# Designing an antibody Fv against phosphomevalonate dehydratase small subunit

Target sequence: MEIKGRSISKGIVEGEALVSHKPISFLGGVNKEGIVVDRESDIYGKSIKDRILVFPTGKGSTVGSYVIYALGRKGILKGIVNRECEPIVATGAILGRIPLVDNIDISKIETGDWVVLDGDKGIVKIYKRD

Starting heavy (HC) and light (LC) chains, each numbered sequentially: VH: EVKLLESGPGLVQPSQTLSLTCTVSGFELTFYMVSWVRQPPGKGLEWIAAISLLGNKKYNSALKSRLSINRDTSKSQVFLKMNSLQTEDTAIYFCTRGRSALSFRYWGPGTMVTVSS VL: DIQMTQSPPSLSASLGDKVTITCQASQDINTNLAWYQQKPGKAPRQLIRYASTLALGTPSRFSGSGSGRDFSFSISNVASEDIASYYCLQAQSPKTFGAGTKLEIK

Computed backbone of the complex, before any changes:
Amino acid sequence: MEIKGRSISKGIVEGEALVSHKPISFLGGVNKEGIVVDRESDIYGKSIKDRILVFPTGKGSTVGSYVIYALGRKGILKGIVNRECEPIVATGAILGRIPLVDNIDISKIETGDWVVLDGDKGIVKIYKRD
Amino acid sequence: EVKLLESGPGLVQPSQTLSLTCTVSGFELTFYMVSWVRQPPGKGLEWIAAISLLGNKKYNSALKSRLSINRDTSKSQVFLKMNSLQTEDTAIYFCTRGRSALSFRYWGPGTMVTVSS
Amino acid sequence: DIQMTQSPPSLSASLGDKVTITCQASQDINTNLAWYQQKPGKAPRQLIRYASTLALGTPSRFSGSGSGRDFSFSISNVASEDIASYYCLQAQSPKTFGAGTKLEIK
């Protein structure tokens, strides 16, 4: 399945989807190792490392851009798919060189799907679990 | 019909380089990850290497310095090279297909590689 | 890399028994785990995917459970055709197998 969205941050990556159905706060919600530490998160305790992180939108402090940047520079946060990207996430992804596409119906993506994220063309290819 | 078929030299000497080919049919390499898994006689399965839909490569960390995986998508072939062979590299070598976290539903029959002087 | 600790290394069971095999991952793998059966001289056959979902053609006497780090695989009503080795596979990258469990029928 291929979905056309909006290119926010360039780059082409692939990986297994980790889907949150709730907004994500990066400051205080994801630690420096990429573990989700927000106890209110529907993906609490999961690792974002080597995955395409799928969530509706970001929330929280403008310092969250720096957290996203740092995770991208460490190679921990590989790619982002949003329903609607907000400026904090966009800024962190662009500076962190994390590919990002938004305007995606994220209800089409389940945790465990393989995702090819084309941030250059604004395209998300979804390969459902067998 | 999805098929994978391994081909290789059978018998090789220590210190030589192993070259294996996995020829696939019934699917495109640009849609599926292909992995190599080996099994020494009487022992368990060991994942060795994979090449993704985009051509990204992953290797078993203990073997990484001796491994190279490549593919030719137009010929539906995946190649594995392993340098500096030792007798401990004697095994059946399988190629297998995955797409996501459910990886290895389709397997080749395997090819026996014996490393002996 | 993610290490998989599979136990026990071997099992001996009577026909009709229930047997359980466990795998523990060195870090959280969510449900990214599969179970494989291998009969001598054959390629492995996938039985369970995503920790608990039966693969196509897997008899219902096979089951799996778990998430995170701790996983179980069970065979109810063990039959003679279940003589095989069983392996878990964590399907994150890089992929790693458990050491295997050899099932014998006494």
């Amino acid at each position: 399945m291929e979905i056309k969205g909006r290119s926010i941050s360039k780059g082409i990556v692939e990986g297994e989807a980790l889907v949150s159905h709730k907004p994500i706060s990066f400051l205080g919600g994801v630690n420096k190792e990429g573990i989700v530490v927000d106890r209110e998160s529907d993906i609490y305790g999961k690792s974002i490392k080597d995955r395409i992180l799928v969530f509706p939108t970001g929330k929280g402090s403008t310092v969250g851009s720096y957290v996203i940047y740092a995770l991208g520079r460490k190679g921990i946060l590989k790619g982002i798919v949003n329903r609607e990207c907000e400026p904090i996430v966009a800024t962190g992804a662009i500076l962190g060189r994390i590919p990002l596409v938004d305007n995606i119906d994220i209800s089409k993506i389940e945790t465990g799907d393989w995702v090819v994220l084309d941030g250059d063309k604004g395209i998300v290819k979804i390969y459902k679990r067998d | 019909e999805v098929k994978l078929l391994e081909s290789g030299p059978g018998l090789v000497q220590p210190s030589q380089t192993l070259s294996l080919t996995c020829t696939v049919s019934g699917f495109e390499l640009t849609f599926y990850m292909v992995s190599w898994v080996r099994q020494p006689p009487g022992k368990g399965l060991e994942w060795i290497a994979a090449i993704s839909l985009l051509g990204n490569k992953k290797y078993n960390s203990a073997l990484k310095s001796r491994l190279s995986i490549n593919r030719d998508t137009s010929k539906s072939q995946v190649f594995l090279k392993m340098n500096s062979l030792q007798t401990e590299d004697t095994a059946i070598y399988f190629c297998t297909r995955g797409r996501s976290a459910l990886s290895f539903r389709y397997w080749g029959p395997g090819t026996m590689v014996t490393v002996s002087s | 890399d993610i290490q998989m600790t599979q136990s026990p290394p071997s099992l001996s069971a009577s026909l009709g028994d229930k047997v359980t095999i466990t795998c523990q991952a060195s870090q959280d793998i969510n449900t990214n785990l599969a179970w494989y059966q291998q009969k001598p001289g054959k390629a492995p056959r996938q039985l369970i995917r995503y920790a608990s979902t039966l693969a196509l053609g897997t008899p219902s006497r096979f089951s799996g459970s778990g998430s995170g780090r701790d996983f179980s695989f069970s065979i109810s009503n063990v039959a003679s055709e279940d003589i095989a080795s069983y392996y878990c596979l964590q399907a994150q990258s890089p992929k790693t197998f458990g050491a295997g469990t050899k099932l014998e029928i006494k």

Every structure and binding verdict here is predicted, not measured.

## Arginine in place of HC Ser100, phenylalanine in place of HC Leu102

In CDR-H3, Ser100 rests against target Trp114, while Leu102 has no lasting contact. Is this mutant likely to be stickier?

No, likely less sticky. It has no reliable modelled pose, so contacts cannot explain why.

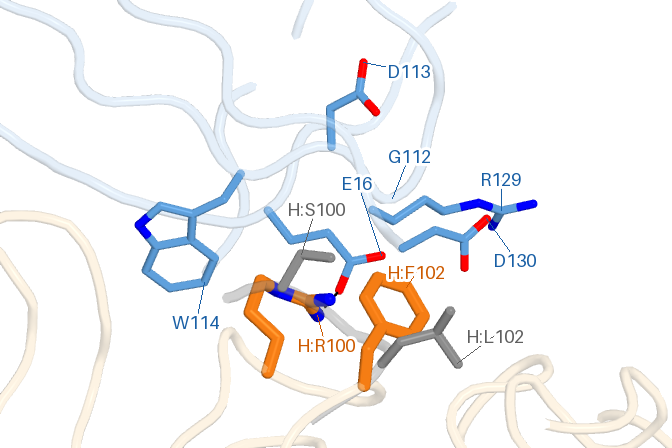
HC Arg100 and Phe102 near target Trp114 and Asp130, with old side chains gray, new ones orange and target residues blue. Each close-up shows one of several predicted models, with close polar atoms joined by dashes; the text goes by what most predictions agree on, which may be fewer bonds.

## Phenylalanine in place of HC Leu54, tyrosine in place of LC Arg49

Leu54, in CDR-H2, touches target Glu14 and Val116; framework Arg49 hydrogen-bonds to target Asp130's backbone. Does this pair compromise binding?

Yes, severely, the prediction says. No convincing pose emerges, and either substitution could be responsible.

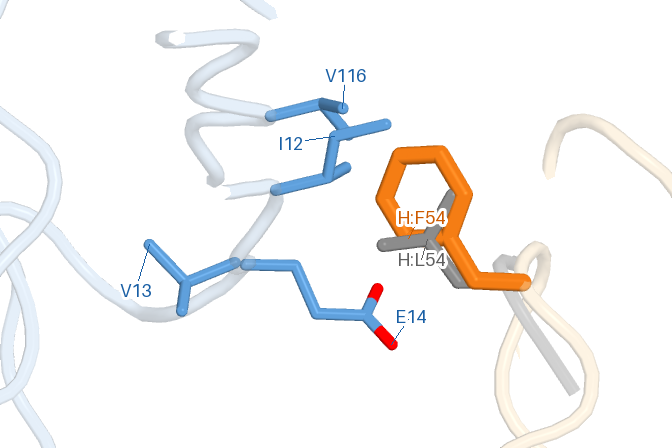
HC Phe54, laid onto the earlier pose, beside target Glu14 and Val116.

## Glutamate in place of LC Asn30

Asn30, in CDR-L1, leans on target Lys46. How is binding affected by glutamate here?

Positively, in the model. Glu30 keeps that contact, hydrogen-bonds to target Ser47's backbone and forms a salt bridge with target Arg51. An acid plausibly suits this basic loop. HC Leu54 also gains a backbone hydrogen bond to target Glu14. This becomes the best design so far.

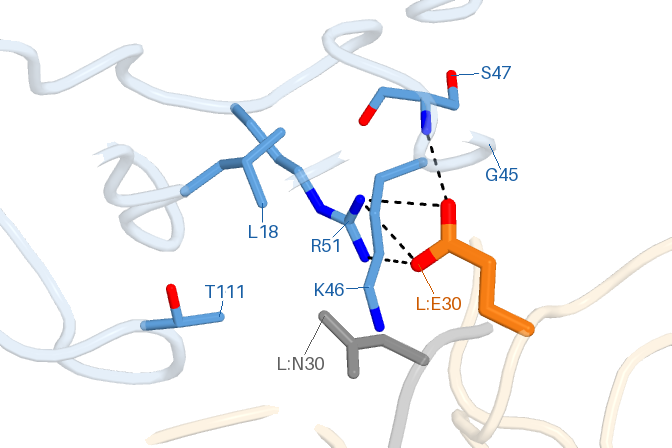
LC Glu30 beside target Lys46, Ser47 and Arg51.

## Aspartate in place of HC Ser52, asparagine in place of HC Leu54

Both original CDR-H2 residues hydrogen-bond to target Glu14, and Leu54 also touches target Val116. Is binding enhanced in this mutant?

No, predicted binding is greatly diminished, with no dependable pose. Aspartate may repel Glu14, or asparagine may be too polar for Val116.

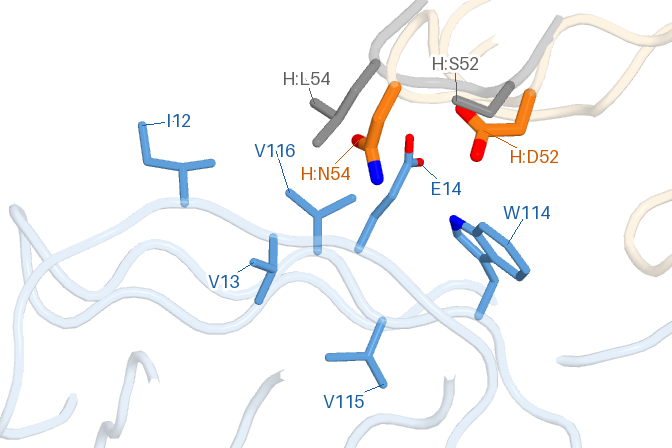
HC Asp52 and Asn54, laid onto the earlier pose, near target Glu14 and Val116.

## Alanine in place of HC Leu54

Leu54 still lies against target Glu14 and Val116. Is alanine alone likely to make the binder stickier?

No, likely far less sticky, and the model finds no trustworthy pose. This lone substitution suggests the position needs more hydrophobic bulk than a methyl group.

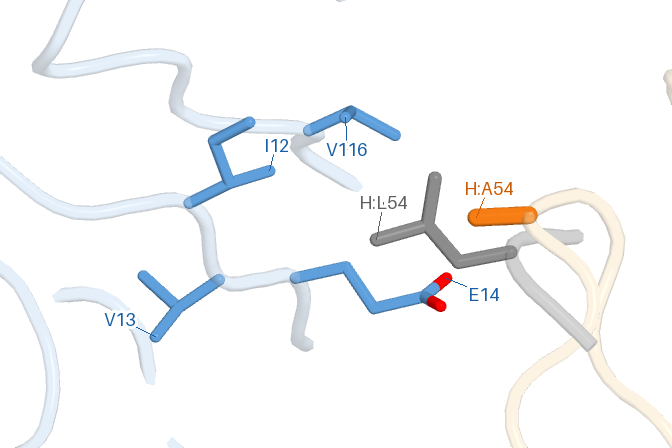
HC Ala54 near target Glu14 and Val116.

## Isoleucine in place of HC Leu54, arginine in place of LC Gln92

Leu54 meets target Glu14 and Val116, whereas Gln92, in CDR-L3, has no regular partner. Is binding compromised by these changes?

It isn't; it is predicted to strengthen, and both carry forward. Ile54 touches the same residues, without the backbone hydrogen bond. Arg92 bonds to target Lys49's backbone, despite the like charge of target Arg51 nearby. That new bond may help, though neither substitution is isolated.

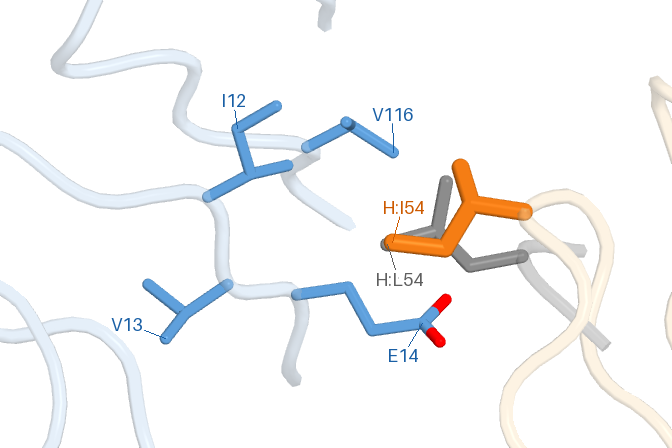
HC Ile54 beside target Glu14 and Val116.

## Alanine in place of HC Ser52, histidine in place of LC Asn32

Ser52 hydrogen-bonds to target Glu14; Asn32, in CDR-L1, only grazes target Glu16 and Arg51. How does binding respond?

Positively, by prediction, so both stay. Ala52 simply nestles against Glu14, while His32 contacts and hydrogen-bonds to Glu16, perhaps through its longer reach. Neighbors shift too: HC Ile54 reaches target Ile12 and HC Leu53's backbone bonds to Glu14, while HC Asn56 and Arg99 each lose a hydrogen bond.

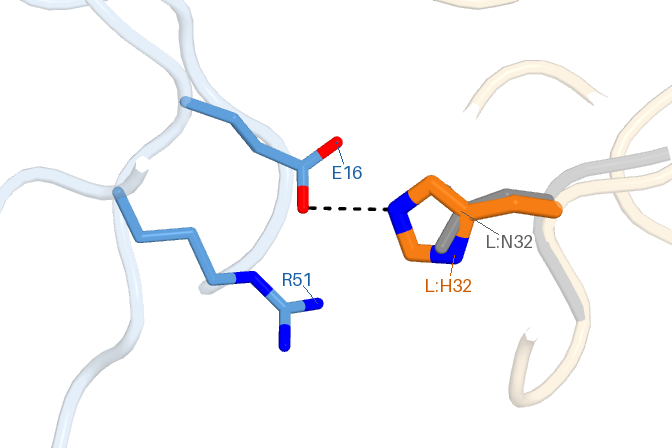
LC His32 near target Glu16 and Arg51.

## Isoleucine in place of HC Met33, threonine in place of HC Asn56

Met33, in CDR-H1, sits against target Trp114; Asn56, in CDR-H2, touches target Glu14 with a backbone hydrogen bond. Does this pair enhance binding?

Yes, computed binding is enhanced, giving a new best design so far. Ile33 keeps the Trp114 contact, and Thr56 adds a side-chain hydrogen bond to Glu14. A hydroxyl suits a carboxylate, although isoleucine may share the credit.

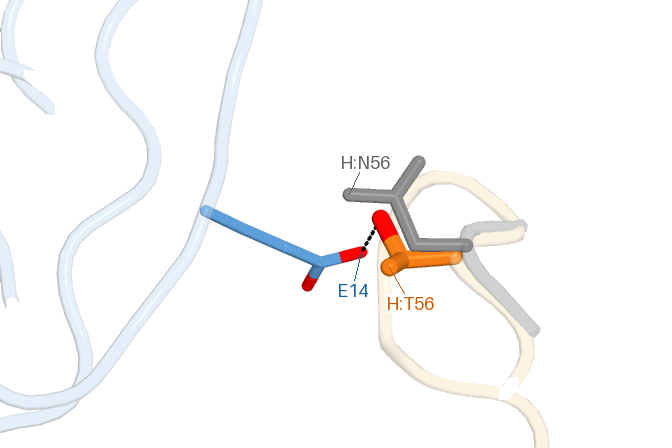
HC Thr56 beside target Glu14.

## Leucine in place of HC Phe31, serine in place of HC Gly55, asparagine in place of HC Ser103

Phe31 (CDR-H1) contacts target Tyr127, Gly55 (CDR-H2) skims target Glu14, and Ser103 (CDR-H3) hydrogen-bonds to target Asp130. Is the triple mutant likely stickier?

No, likely unchanged, and it is set aside. Leu31 still meets Tyr127, suggesting a ring is dispensable. Ser55 remains peripheral, and Asn103 loses the bond, just brushing target Arg129.

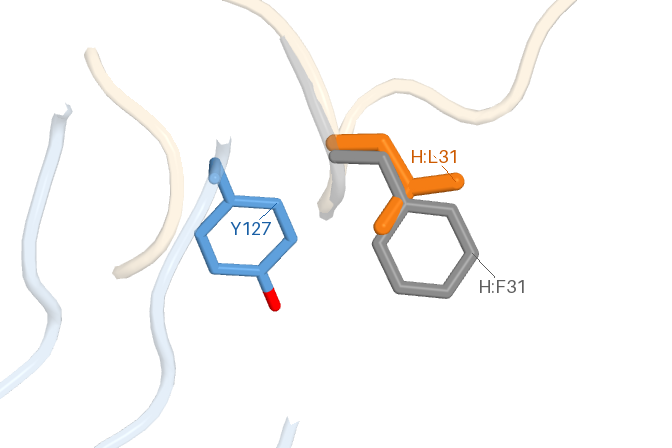
HC Leu31 beside target Tyr127.

## Glutamine in place of HC Arg99, glycine in place of LC Ala91

Arg99, in CDR-H3, lies against target Tyr127; Ala91, in CDR-L3, has no persistent contact. Do these substitutions compromise binding?

No, modelled binding is intact, but neither is kept. Gln99 only brushes target Trp114, Tyr127 and Lys128, and Gly91 stays unengaged. Arginine's contact seems to contribute little here.

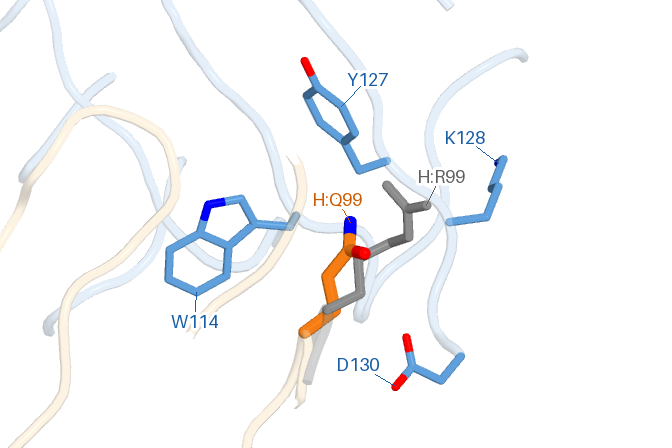
HC Gln99 near target Trp114, Tyr127 and Lys128.

## Glutamine in place of HC Arg99, asparagine in place of HC Ser103

Arg99 touches target Tyr127, and Ser103 bonds to target Asp130. How is binding affected when both become amides?

It isn't, really, in the prediction, so the best design so far stands. The new residues keep both interactions, which probably explains the tie.

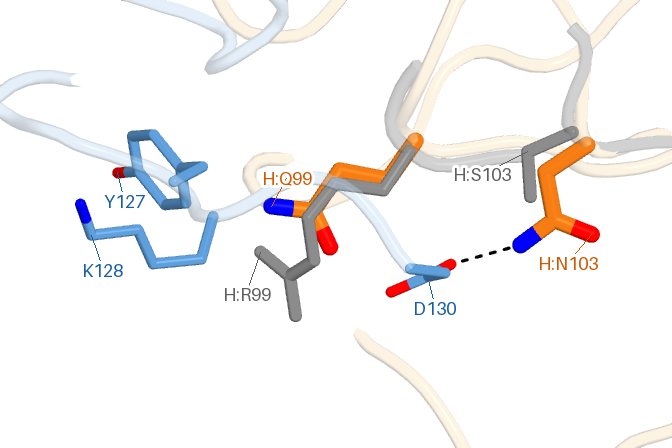
HC Gln99 and Asn103 near target Tyr127 and Asp130.

## Aspartate in place of LC Glu30, histidine in place of LC Tyr50

Glu30 engages target Lys46, Ser47 and Arg51; Tyr50, in CDR-L2, rests on target Arg129. Is binding enhanced by the smaller pair?

No, it is predicted to diminish. Asp30 forms salt bridges with Lys46 and Arg51 but loses the Ser47 bond, while His50 still touches Arg129. Shorter reach or a smaller ring could be the cost.

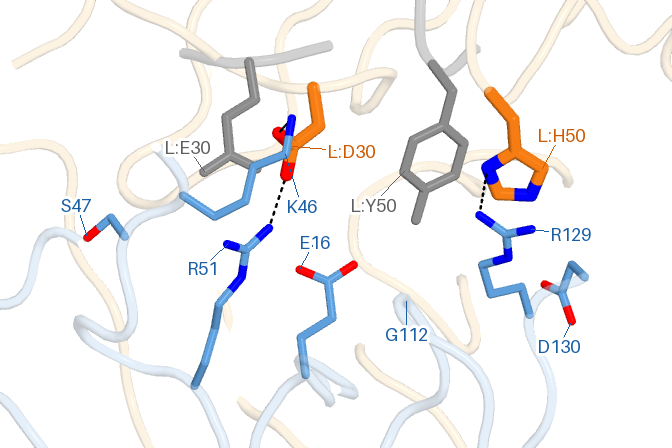
LC Asp30 and His50 with target Lys46, Ser47, Arg51 and Arg129.

## Arginine in place of HC Leu53, lysine in place of LC Arg49

Leu53, in CDR-H2, contacts target Trp114, Val116 and Tyr127; Arg49 has a salt bridge and a hydrogen bond with target Asp130. Is this mutant likely to be stickier?

No, likely less sticky. Arg53 loses Val116, Lys49 loses the salt bridge, and HC Phe31 and Arg99 slip off Tyr127. Charge may fit this hydrophobic patch poorly, though either substitution could matter.

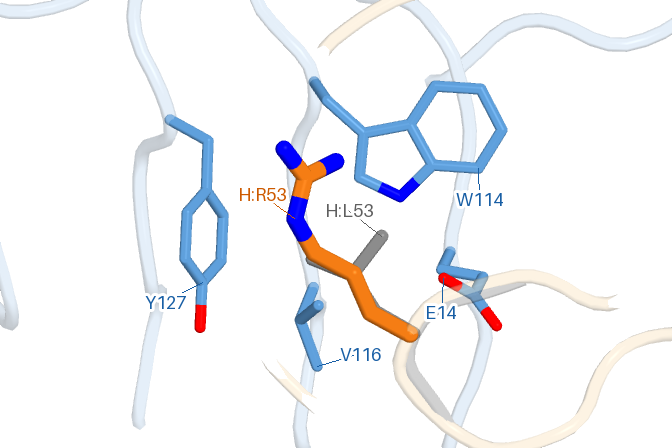
HC Arg53 among target Glu14, Trp114, Val116 and Tyr127.

## Aspartate in place of HC Phe31, glycine in place of HC Leu102, asparagine in place of HC Ser103

Phe31 touches target Tyr127, Leu102 has no stable partner, and Ser103 bonds to target Asp130. Does the trio compromise binding?

It doesn't; predicted binding strengthens, and all three stay. Their own contacts are unchanged, but HC Arg99 gains target Trp114 and a bond to target Lys128's backbone, while HC Ser100 bonds to Asp130's backbone. Glycine may let CDR-H3 settle closer, though it is never tested alone.

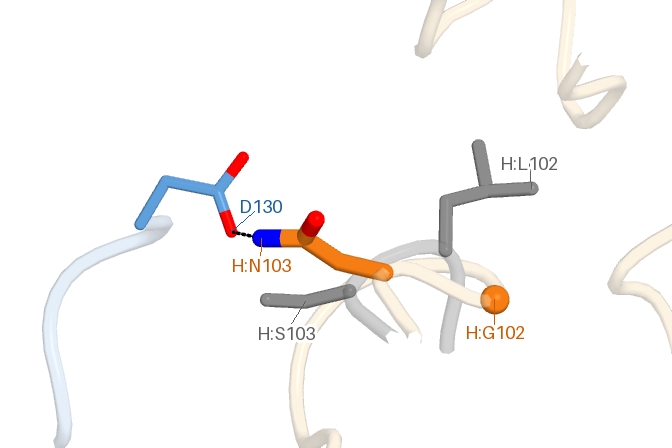
HC Asn103 and Gly102 near target Asp130.

## Tyrosine in place of HC Ile54, tryptophan in place of HC Arg99

Ile54 covers target Ile12, Val13, Glu14 and Val116; Arg99 touches target Trp114 and Tyr127 and bonds to Lys128's backbone. How is binding affected by two aromatics?

Negatively, the model suggests. Tyr54 loses Val13, and Trp99 trades the Lys128 bond for contact with target Arg129 and Asp130. HC Ser100 loses its bonds to Asp130 while gaining one to target Glu16. The rings may crowd their neighbors.

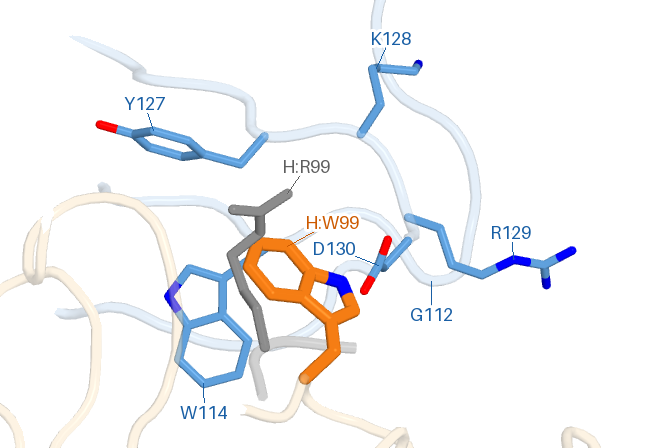
HC Trp99 among target Trp114, Tyr127, Lys128, Arg129 and Asp130.

## What this target wants

The overall best carries HC Asp31, Ile33, Ala52, Ile54, Thr56, Gly102 and Asn103, plus LC Glu30, His32 and Arg92. It is predicted to bind far better than the start, with a confidently modelled interface.

Final sequences: VH: EVKLLESGPGLVQPSQTLSLTCTVSGFELTDYIVSWVRQPPGKGLEWIAAIALIGTKKYNSALKSRLSINRDTSKSQVFLKMNSLQTEDTAIYFCTRGRSAGNFRYWGPGTMVTVSS VL: DIQMTQSPPSLSASLGDKVTITCQASQDIETHLAWYQQKPGKAPRQLIRYASTLALGTPSRFSGSGSGRDFSFSISNVASEDIASYYCLQARSPKTFGAGTKLEIK

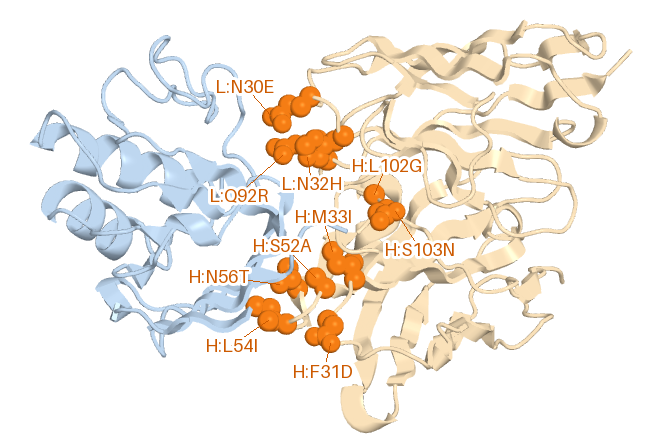
The final complex, with the target pale blue, the binder pale orange and side chains changed from the start as orange spheres.

The predictions favor aliphatic side chains at HC 33, 53 and 54, covering the target's strand residues Ile12, Trp114, Val116 and Tyr127. Around them, they favor hydrogen-bond donors facing the target's acids: HC Thr56 for Glu14, LC His32 for Glu16, and HC Ser100 and Asn103 for Asp130. The target's basic Lys46–Arg51 loop suits glutamate at LC 30, with LC Arg92 reaching its backbone. HC 31 appears permissive.

They disfavor alanine at HC 54. With less certainty, since these came in pairs, they also disfavor aromatics or asparagine there, charge at HC 52 or 53, extra bulk in CDR-H3, and replacing LC Arg49 or Tyr50.